The starting design is an antibody Fv that sits against an RNA pyrophosphohydrolase from the Terrabacteria group.

Target: MTVRSSVQALILRERHVLVVVKRDAQGELYVLPGGGQEFGETLEQAVARECREEIGARVRVEGLLTVREFISGHHPTSSEPPGVHVVNHVFACTLLEEPRPGHAGDPDQEGVRWLPLEALPRLRFFPRRLAELLARGLEIPSYLGDVN

Starting design: VH: EVQLQESGPSLVKPSQTLSLTCSVTGDSVTNKLWSWIRKFPGNKLEYMGYIYNNGNASYHPSLKSRISITRDTSKNQYYLQLNSVTTEDTATYYCASLKDGVWGAGTTVTVSS VL: DIVLTQSPATLSVTPGDSVSLSCRASQSVIILLHWYQQKSHESPRLLIKYASDLMSGIPSRFSGSGSGTDFTLSINSVETEDFGMYFCQQFESPYITFGGGTKLEIK

In silico complex, binder last:
């Protein structure tokens, strides 16, 4: 069992947030672009790489916004298996080019969407605490805790 | 409770600028996104644009070359300017907070010689 | 732009009838769809947010359902004050669009 480091990009435009569309047993869900930090890269290099991979776009990394953890055993409604522990670093990022469509199980279907901030709590956007903060325009604490 | 009221001319000549005012009561013009919507004869609704709480505006691309949305925080008002109007711009114009579902009463503007 | 197609364009009914109004989106809007009522000489009135959330003060005979591309506004036992225009509106896109409307009128 290991603690994993990961990154996500918060990309805002016109009071919308750029998300990746995923699917679990309960249907579509939405998360920020991101993924695991690889050996030998800084967090900023990881978030830029993940944006290139997941949304097909270069980004300017503007700075670290917050850190949150996810410990799967503490979240009984999560679809993640037990034994997952991630320290996730969320960076503010600005698009340098338009994101390219991804897919969600279909070769040509969009796996990337823009979602209105105010709707995030009503949608399956994760982490839930960030959805609430973004929707209400509240200041994001530097550490969000163990949140799903 | 938020209330919105449009004001401005009911008749504008072609090629002139249409200028409308929305007076906001019950909330600050800096607290929300405020929109302009118009309803054409035949009941077709068109979103025109909005102004952010920070004063920046966003416009529908079809109007971007001739629309301006601004505000005056001291009067708690926001404004629509639509340049170079034609008879196709004849409509009832509404100010609104679409996310709250609050609309003004509407003001009918006819563009005619 | 996301096109919202409402059907039927006109629905003629007798008070007491139950009706369903359709709104179909050209691409998925998830649940980011609102329903408005507009009576003659009045401003639009928000009935339902997020496809199914009934606004405070709206009679319980109104309900909404659907997700993705297909949405329905239902009125159980239409009352005389319900006649007028009904519009759907999406806000999934920054470029908000409205449906063409359904006129609910007395038969």
């Amino acid at each position: 069992m290991t603690v994993r480091s990961s990154v996500q990009a918060l990309i805002l435009r016109e009071r919308h947030v750029l998300v990746v569309v995923k699917r679990d047993a309960q249907g579509e869900l939405y998360v920020l672009p991101g993924g695991g930090q690889e050996f030998g890269e800084t967090l900023e290099q990881a978030v830029a790489r993940e944006c290139r991979e997941e949304i097909g776009a270069r980004v300017r990394v503007e700075g670290l916004l917050t850190v949150r953890e996810f410990i799967s055993g503490h979240h009984p409604t999560s679809s993640e298996p037990p034994g997952v522990h991630v320290v996730n670093h969320v960076f503010a990022c600005t698009l340098l080019e338009e994101p390219r469509p991804g897919h969600a199980g279909d070769p040509d279907q969009e796996g990337v969407r823009w979602l209105p901030l105010e709707a995030l709590p009503r949608l399956r956007f994760f982490p839930r605490r960030l959805a609430e903060l973004l929707a209400r325009g509240l200041e994001i604490p530097s550490y969000l805790g163990d949140v799903n | 409770e938020v209330q919105l009221q449009e004001s401005g001319p009911s008749l504008v000549k072609p090629s002139q600028t249409l200028s409308l005012t929305c007076s906001v009561t019950g909330d600050s013009v800096t607290n929300k996104l405020w929109s302009w919507i118009r309803k054409f004869p035949g009941n077709k609704l068109e979103y025109m644009g909005y102004i952010y709480n920070n004063g920046n505006a966003s416009y529908h691309p079809s109007l971007k070359s001739r629309i301006s949305i601004t505000r005056d925080t001291s009067k708690n008002q926001y404004y629509l300017q639509l340049n170079s109007v034609t008879t196709e711009d004849t409509a009832t114009y509404y100010c609104a907070s679409l996310k709250d579902g609050v609309w003004g009463a509407g003001t009918t503007v006819t563009v005619s010689s | 732009d996301i096109v919202l197609t409402q059907s039927p364009a006109t629905l003629s009914v007798t008070p007491g009838d139950s009706v369903s109004l359709s709104c179909r989106a050209s691409q998925s809007v998830i649940i980011l769809l609102h329903w408005y009522q507009q009576k003659s000489h009045e401003s639009p009135r928000l009935l339902i947010k997020y496809a199914s959330d009934l606004m405070s003060g709206i009679p319980s005979r109104f309900s909404g359902s659907g997700s993705g591309t297909d949405f329905t506004l239902s009125i159980n036992s239409v009352e005389t004050e319900d006649f007028g225009m009904y519009f759907c509106q999406q806000f999934e896109s920054p470029y908000i669009t409205f449906g063409g409307g359904t006129k609910l009128e007395i038969k």

Every structure and every effect on binding described here comes from computational prediction, not measurement. Residues are numbered sequentially along each chain; binder residues are marked VH or VL, and the rest belong to the target.

VH meets a target loop: VH Tyr50 and Ser58 hydrogen-bond to Glu14, while VH Leu33 and Tyr52 rest against Arg15. VL covers the neighbouring strands and helix. On the strands, VL Ile30 lies against Arg113, and VL Glu92 makes a salt bridge to Arg113 and a backbone hydrogen bond to His16. VL Pro94 meets Glu14 and His16. Around the helix, VL Ile31, Leu32, Tyr50 and Phe91 together cover Pro116, Glu118, Ala119, Arg122 and Leu123. Arg122 also has a hydrogen bond with VL Ser52 and a salt bridge with VL Asp53. This is the initial working design, on which variants are built and against which they are judged.

The first variant, VH S58D with VL F91Y/E92F/S93T, is predicted to be severely damaging. It has no reliable placement on the target, so only the old contacts can guide us. Aspartate at VH 58 would put a negative charge beside Glu14, and phenylalanine at VL 92 cannot keep the salt bridge to Arg113. Either could matter, but mutations made together cannot be blamed individually.

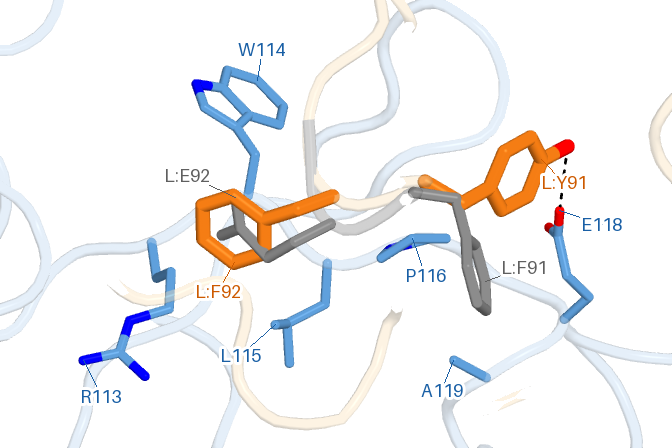
VL E92F and F91Y near target Arg113, Pro116, Glu118 and Ala119, with old side chains in gray, new ones in orange and target residues in blue. The close-ups each come from a single predicted structure, whose polar contacts are dashed; the discussion ignores those that don't recur across predictions.

Combining VH S58Y with VL V29D/F91A/S93L ranks far lower, again without a dependable pose. Alanine removes the VL Phe91 ring that lay across Pro116, Glu118 and Ala119, while a bulky tyrosine replaces the small serine bonded to Glu14. VL Val29 has no lasting target contact, though a charge there might disturb its own loop.

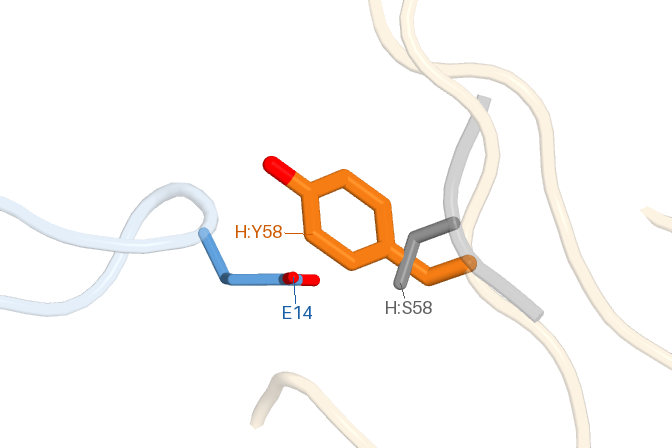
VH S58Y beside target Glu14, with the variant overlaid on the working design's pose.

With VH Y50L/Y52S/S58F and VL L32V, the modelled interaction gets much weaker and the Fv finds no settled position. Both hydroxyls that bonded to Glu14 are gone, as is the ring against Arg15. Valine also has less reach than VL Leu32 toward Pro116 and Leu123, so both chains plausibly lose their hold.

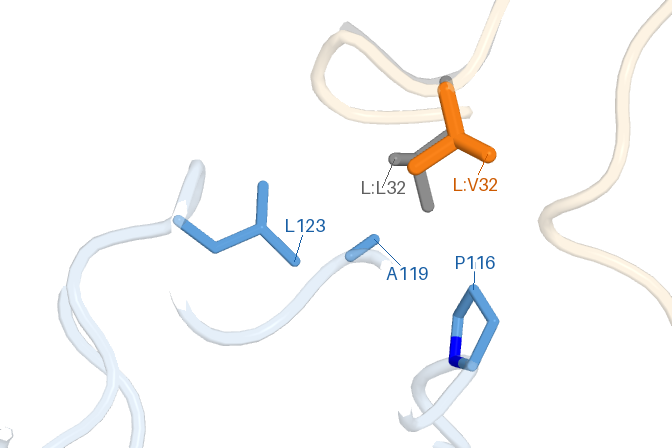
VL L32V near target Pro116, Ala119 and Leu123, overlaid on the working design's pose.

VL V29E/I31E/Y50Q/P94L also ranks far lower, and its placement is uncertain. Glutamate at VL 31 might seem to suit Arg122, but the isoleucine it replaces also covers the nonpolar Leu123. Glutamine gives up the broad ring face against Ala119 and Arg122, and losing proline may loosen the loop beside Glu14 and His16.

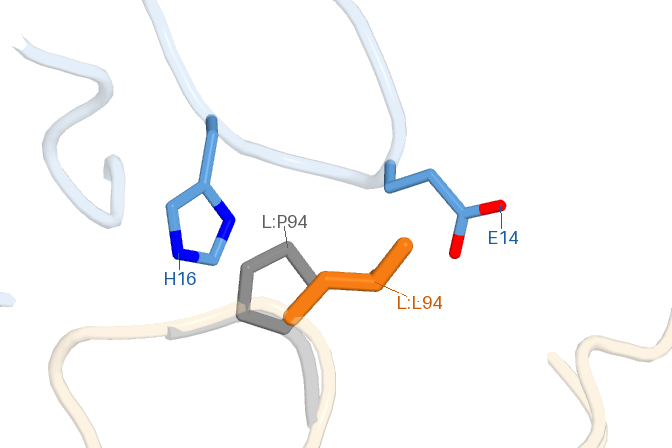
VL P94L beside target Glu14 and His16, overlaid on the working design's pose.

The mutations VL S28N/I30L/L32V/Y50W are predicted to be highly damaging. They look conservative, yet no trustworthy complex emerges. They reshape the side chains against Arg113, Pro116, Leu123 and the helix all at once, suggesting that this surface depends on shape as well as chemical class.

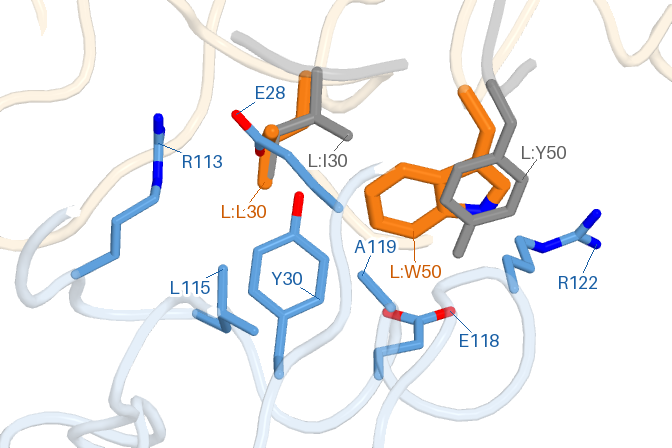
VL I30L and Y50W among target Tyr30, Arg113, Ala119 and Arg122.

For VH L33I/Y50F with VL L32Y/Y50T, the modelled interaction weakens sharply, leaving the pose unresolved. Phenylalanine lacks the hydroxyl that VH Tyr50 offered Glu14. In VL, a large ring may crowd Pro116 and Leu123, while threonine would cover less of Ala119 and Arg122 than tyrosine did.

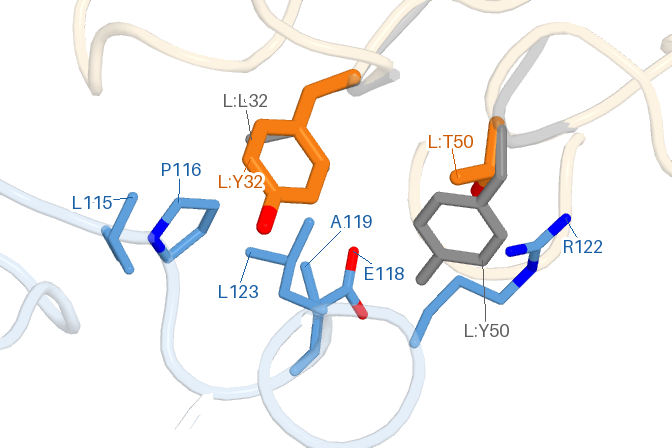
VL L32Y and Y50T near target Pro116, Ala119, Arg122 and Leu123, overlaid on the working design's pose.

The pair VL I30V/S93R ranks far below the working design and cannot be placed with confidence. Valine trims the side chain lying against Arg113. VL Ser93 only grazes His16, but arginine would bring bulk and a positive charge into the neighbourhood of Arg113, which may be unfavorable.

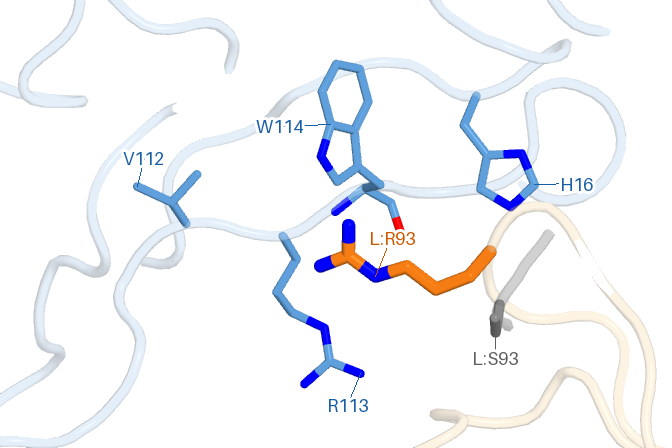
VL S93R near target His16, Arg113 and Trp114, overlaid on the working design's pose.

VL V29D/S52Y/F91D/P94T is predicted to be very damaging, with no convincing pose. Aspartate replaces the VL Phe91 ring with a negative charge near Glu118. The serine bonded to Arg122 and the proline beside His16 go too, so several explanations are possible.

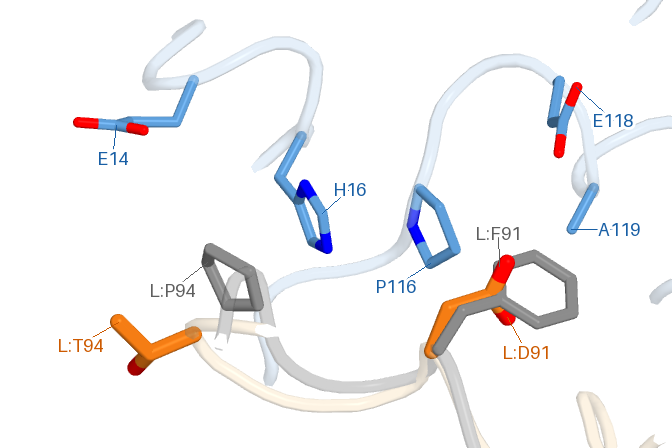
VL F91D and P94T near target Glu14, His16, Pro116 and Glu118, overlaid on the working design's pose.

With VL M55E alone, the modelled interaction gets much stronger. Neither methionine nor glutamate keeps a steady contact with the target, so the contacts do not explain the gain. An indirect effect on the loop carrying VL Tyr50 and Asp53 is conceivable, but speculative. VL Glu55 joins the working design.

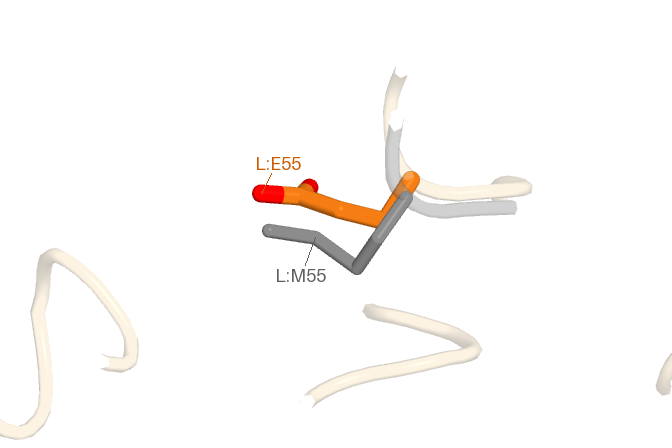
VL M55E, with no target residue close enough to be drawn.

On this background, VL S93L ranks far lower and loses its defined placement. Here the effect belongs to one mutation. Serine hardly meets His16, so a lost contact is an unlikely cause. More plausibly, leucine is too large for this spot or distorts the loop between VL Glu92 and Pro94.

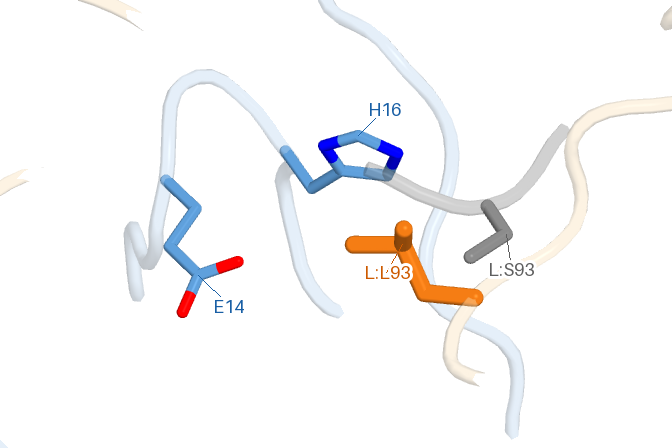
VL S93L beside target Glu14 and His16.

VH K99I with VL S28H is predicted to be advantageous. The lysine only brushed Glu118 and Ala135, whereas isoleucine settles against Glu118, perhaps using the nonpolar stretch of that side chain. VL 28 has a backbone hydrogen bond to Arg113 both before and after. Meanwhile, VL Phe91 loses its close contact with Pro116 and Glu118. The new VH contact may account for the gain, though it is not tested separately. Both mutations enter the working design.

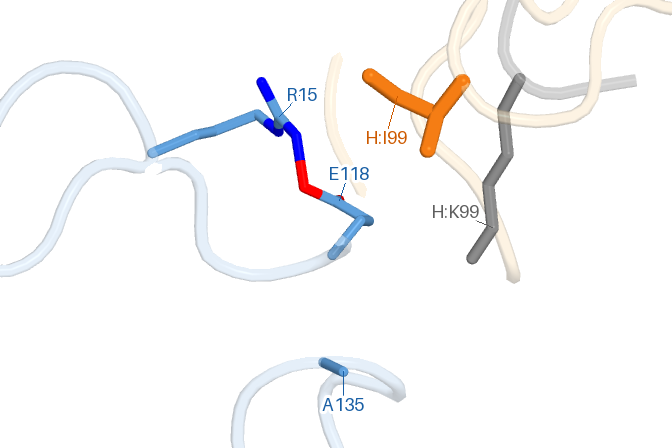
VH K99I near target Arg15, Glu118 and Ala135.

Next, VH N54D with VL H28S/E92H/Y95R ranks higher. VL His92 keeps the backbone hydrogen bond to His16 and replaces the salt bridge to Arg113 with a hydrogen bond, so a negative charge is evidently not required there. VL 28, back to serine, now only skims Arg113. VL 95 loses a faint contact with Glu14, and VH 54 has no steady target contact in either form. These contacts do not clearly explain the improvement. The whole set is carried forward.

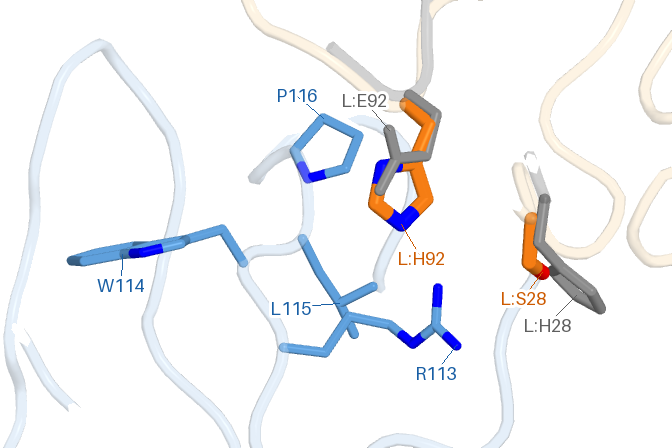
VL E92H and H28S near target Arg113, Trp114, Leu115 and Pro116.

Adding VH L33F/S58T and VL I31V/Y50R makes the modelled interaction far weaker, with no credible pose. Arginine at VL 50 would face Arg122 with a like charge, and valine at VL 31 shortens the side chain against Arg122 and Leu123. VH Leu33 and Ser58 make only light contact in the working design, although larger replacements could still crowd the site.

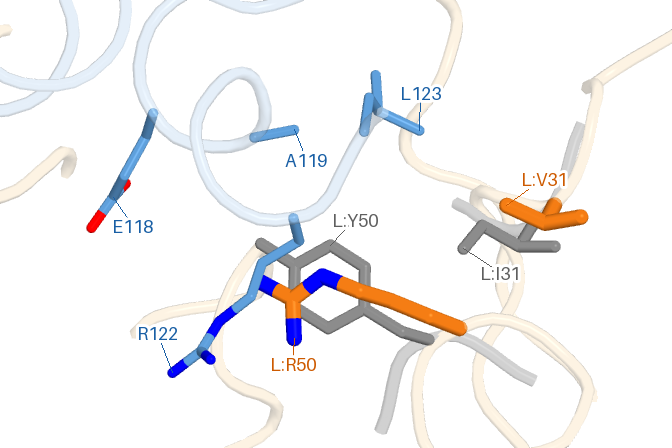
VL Y50R and I31V near target Glu118, Ala119, Arg122 and Leu123.

VL S93T is predicted to be tolerated, ranking about level with the working design. Threonine grazes His16 just as serine does. Set beside the leucine result, this suggests that the position suits a small polar side chain. It also makes S93T a less likely culprit in the first variant, although the background differs. The working design keeps serine.

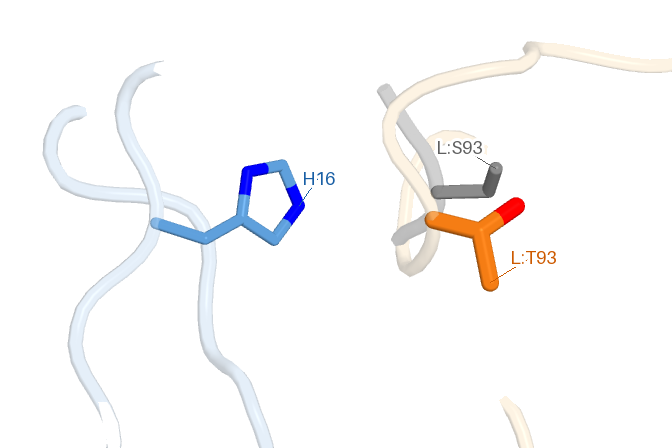
VL S93T beside target His16.

The best design overall carries VH N54D/K99I and VL M55E/E92H/Y95R. It ranks far higher than the start, and its interface is confidently predicted.

Final design: VH: EVQLQESGPSLVKPSQTLSLTCSVTGDSVTNKLWSWIRKFPGNKLEYMGYIYNDGNASYHPSLKSRISITRDTSKNQYYLQLNSVTTEDTATYYCASLIDGVWGAGTTVTVSS VL: DIVLTQSPATLSVTPGDSVSLSCRASQSVIILLHWYQQKSHESPRLLIKYASDLESGIPSRFSGSGSGTDFTLSINSVETEDFGMYFCQQFHSPRITFGGGTKLEIK

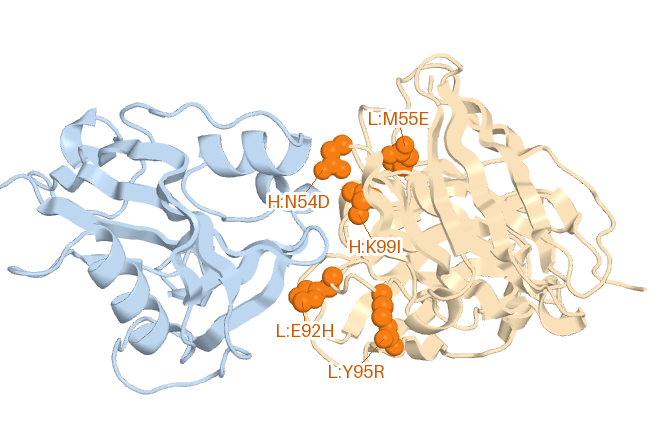
The final complex, with the target in pale blue, the binder in pale orange and side chains that differ from the start as orange spheres.

For this target, the predictions favor a closely fitted, mostly nonpolar VL surface: Ile30 against target Tyr30 and Arg113, Ile31 against Arg122 and Leu123, Leu32 over Pro116, Ala119 and Leu123, and the Tyr50 ring against Ala119 and Arg122. Around it, they favor an acidic VL 53 paired with Arg122, a hydrogen-bonding side chain at VL 92 for Arg113, and VL Pro94 beside Glu14 and His16. VH contributes the Tyr52 ring against Arg15 and the aliphatic Ile99 against Glu118. Glutamate at VL 55 brings a large predicted gain without a steady contact of its own.

The clearest thing to avoid is bulk at VL 93, where serine or threonine suits. The predictions also disfavor variants that reshape the nonpolar VL surface, remove the VH hydroxyls near Glu14 or bring like charges together, though that evidence comes from combined mutations and does not establish the cost of any one.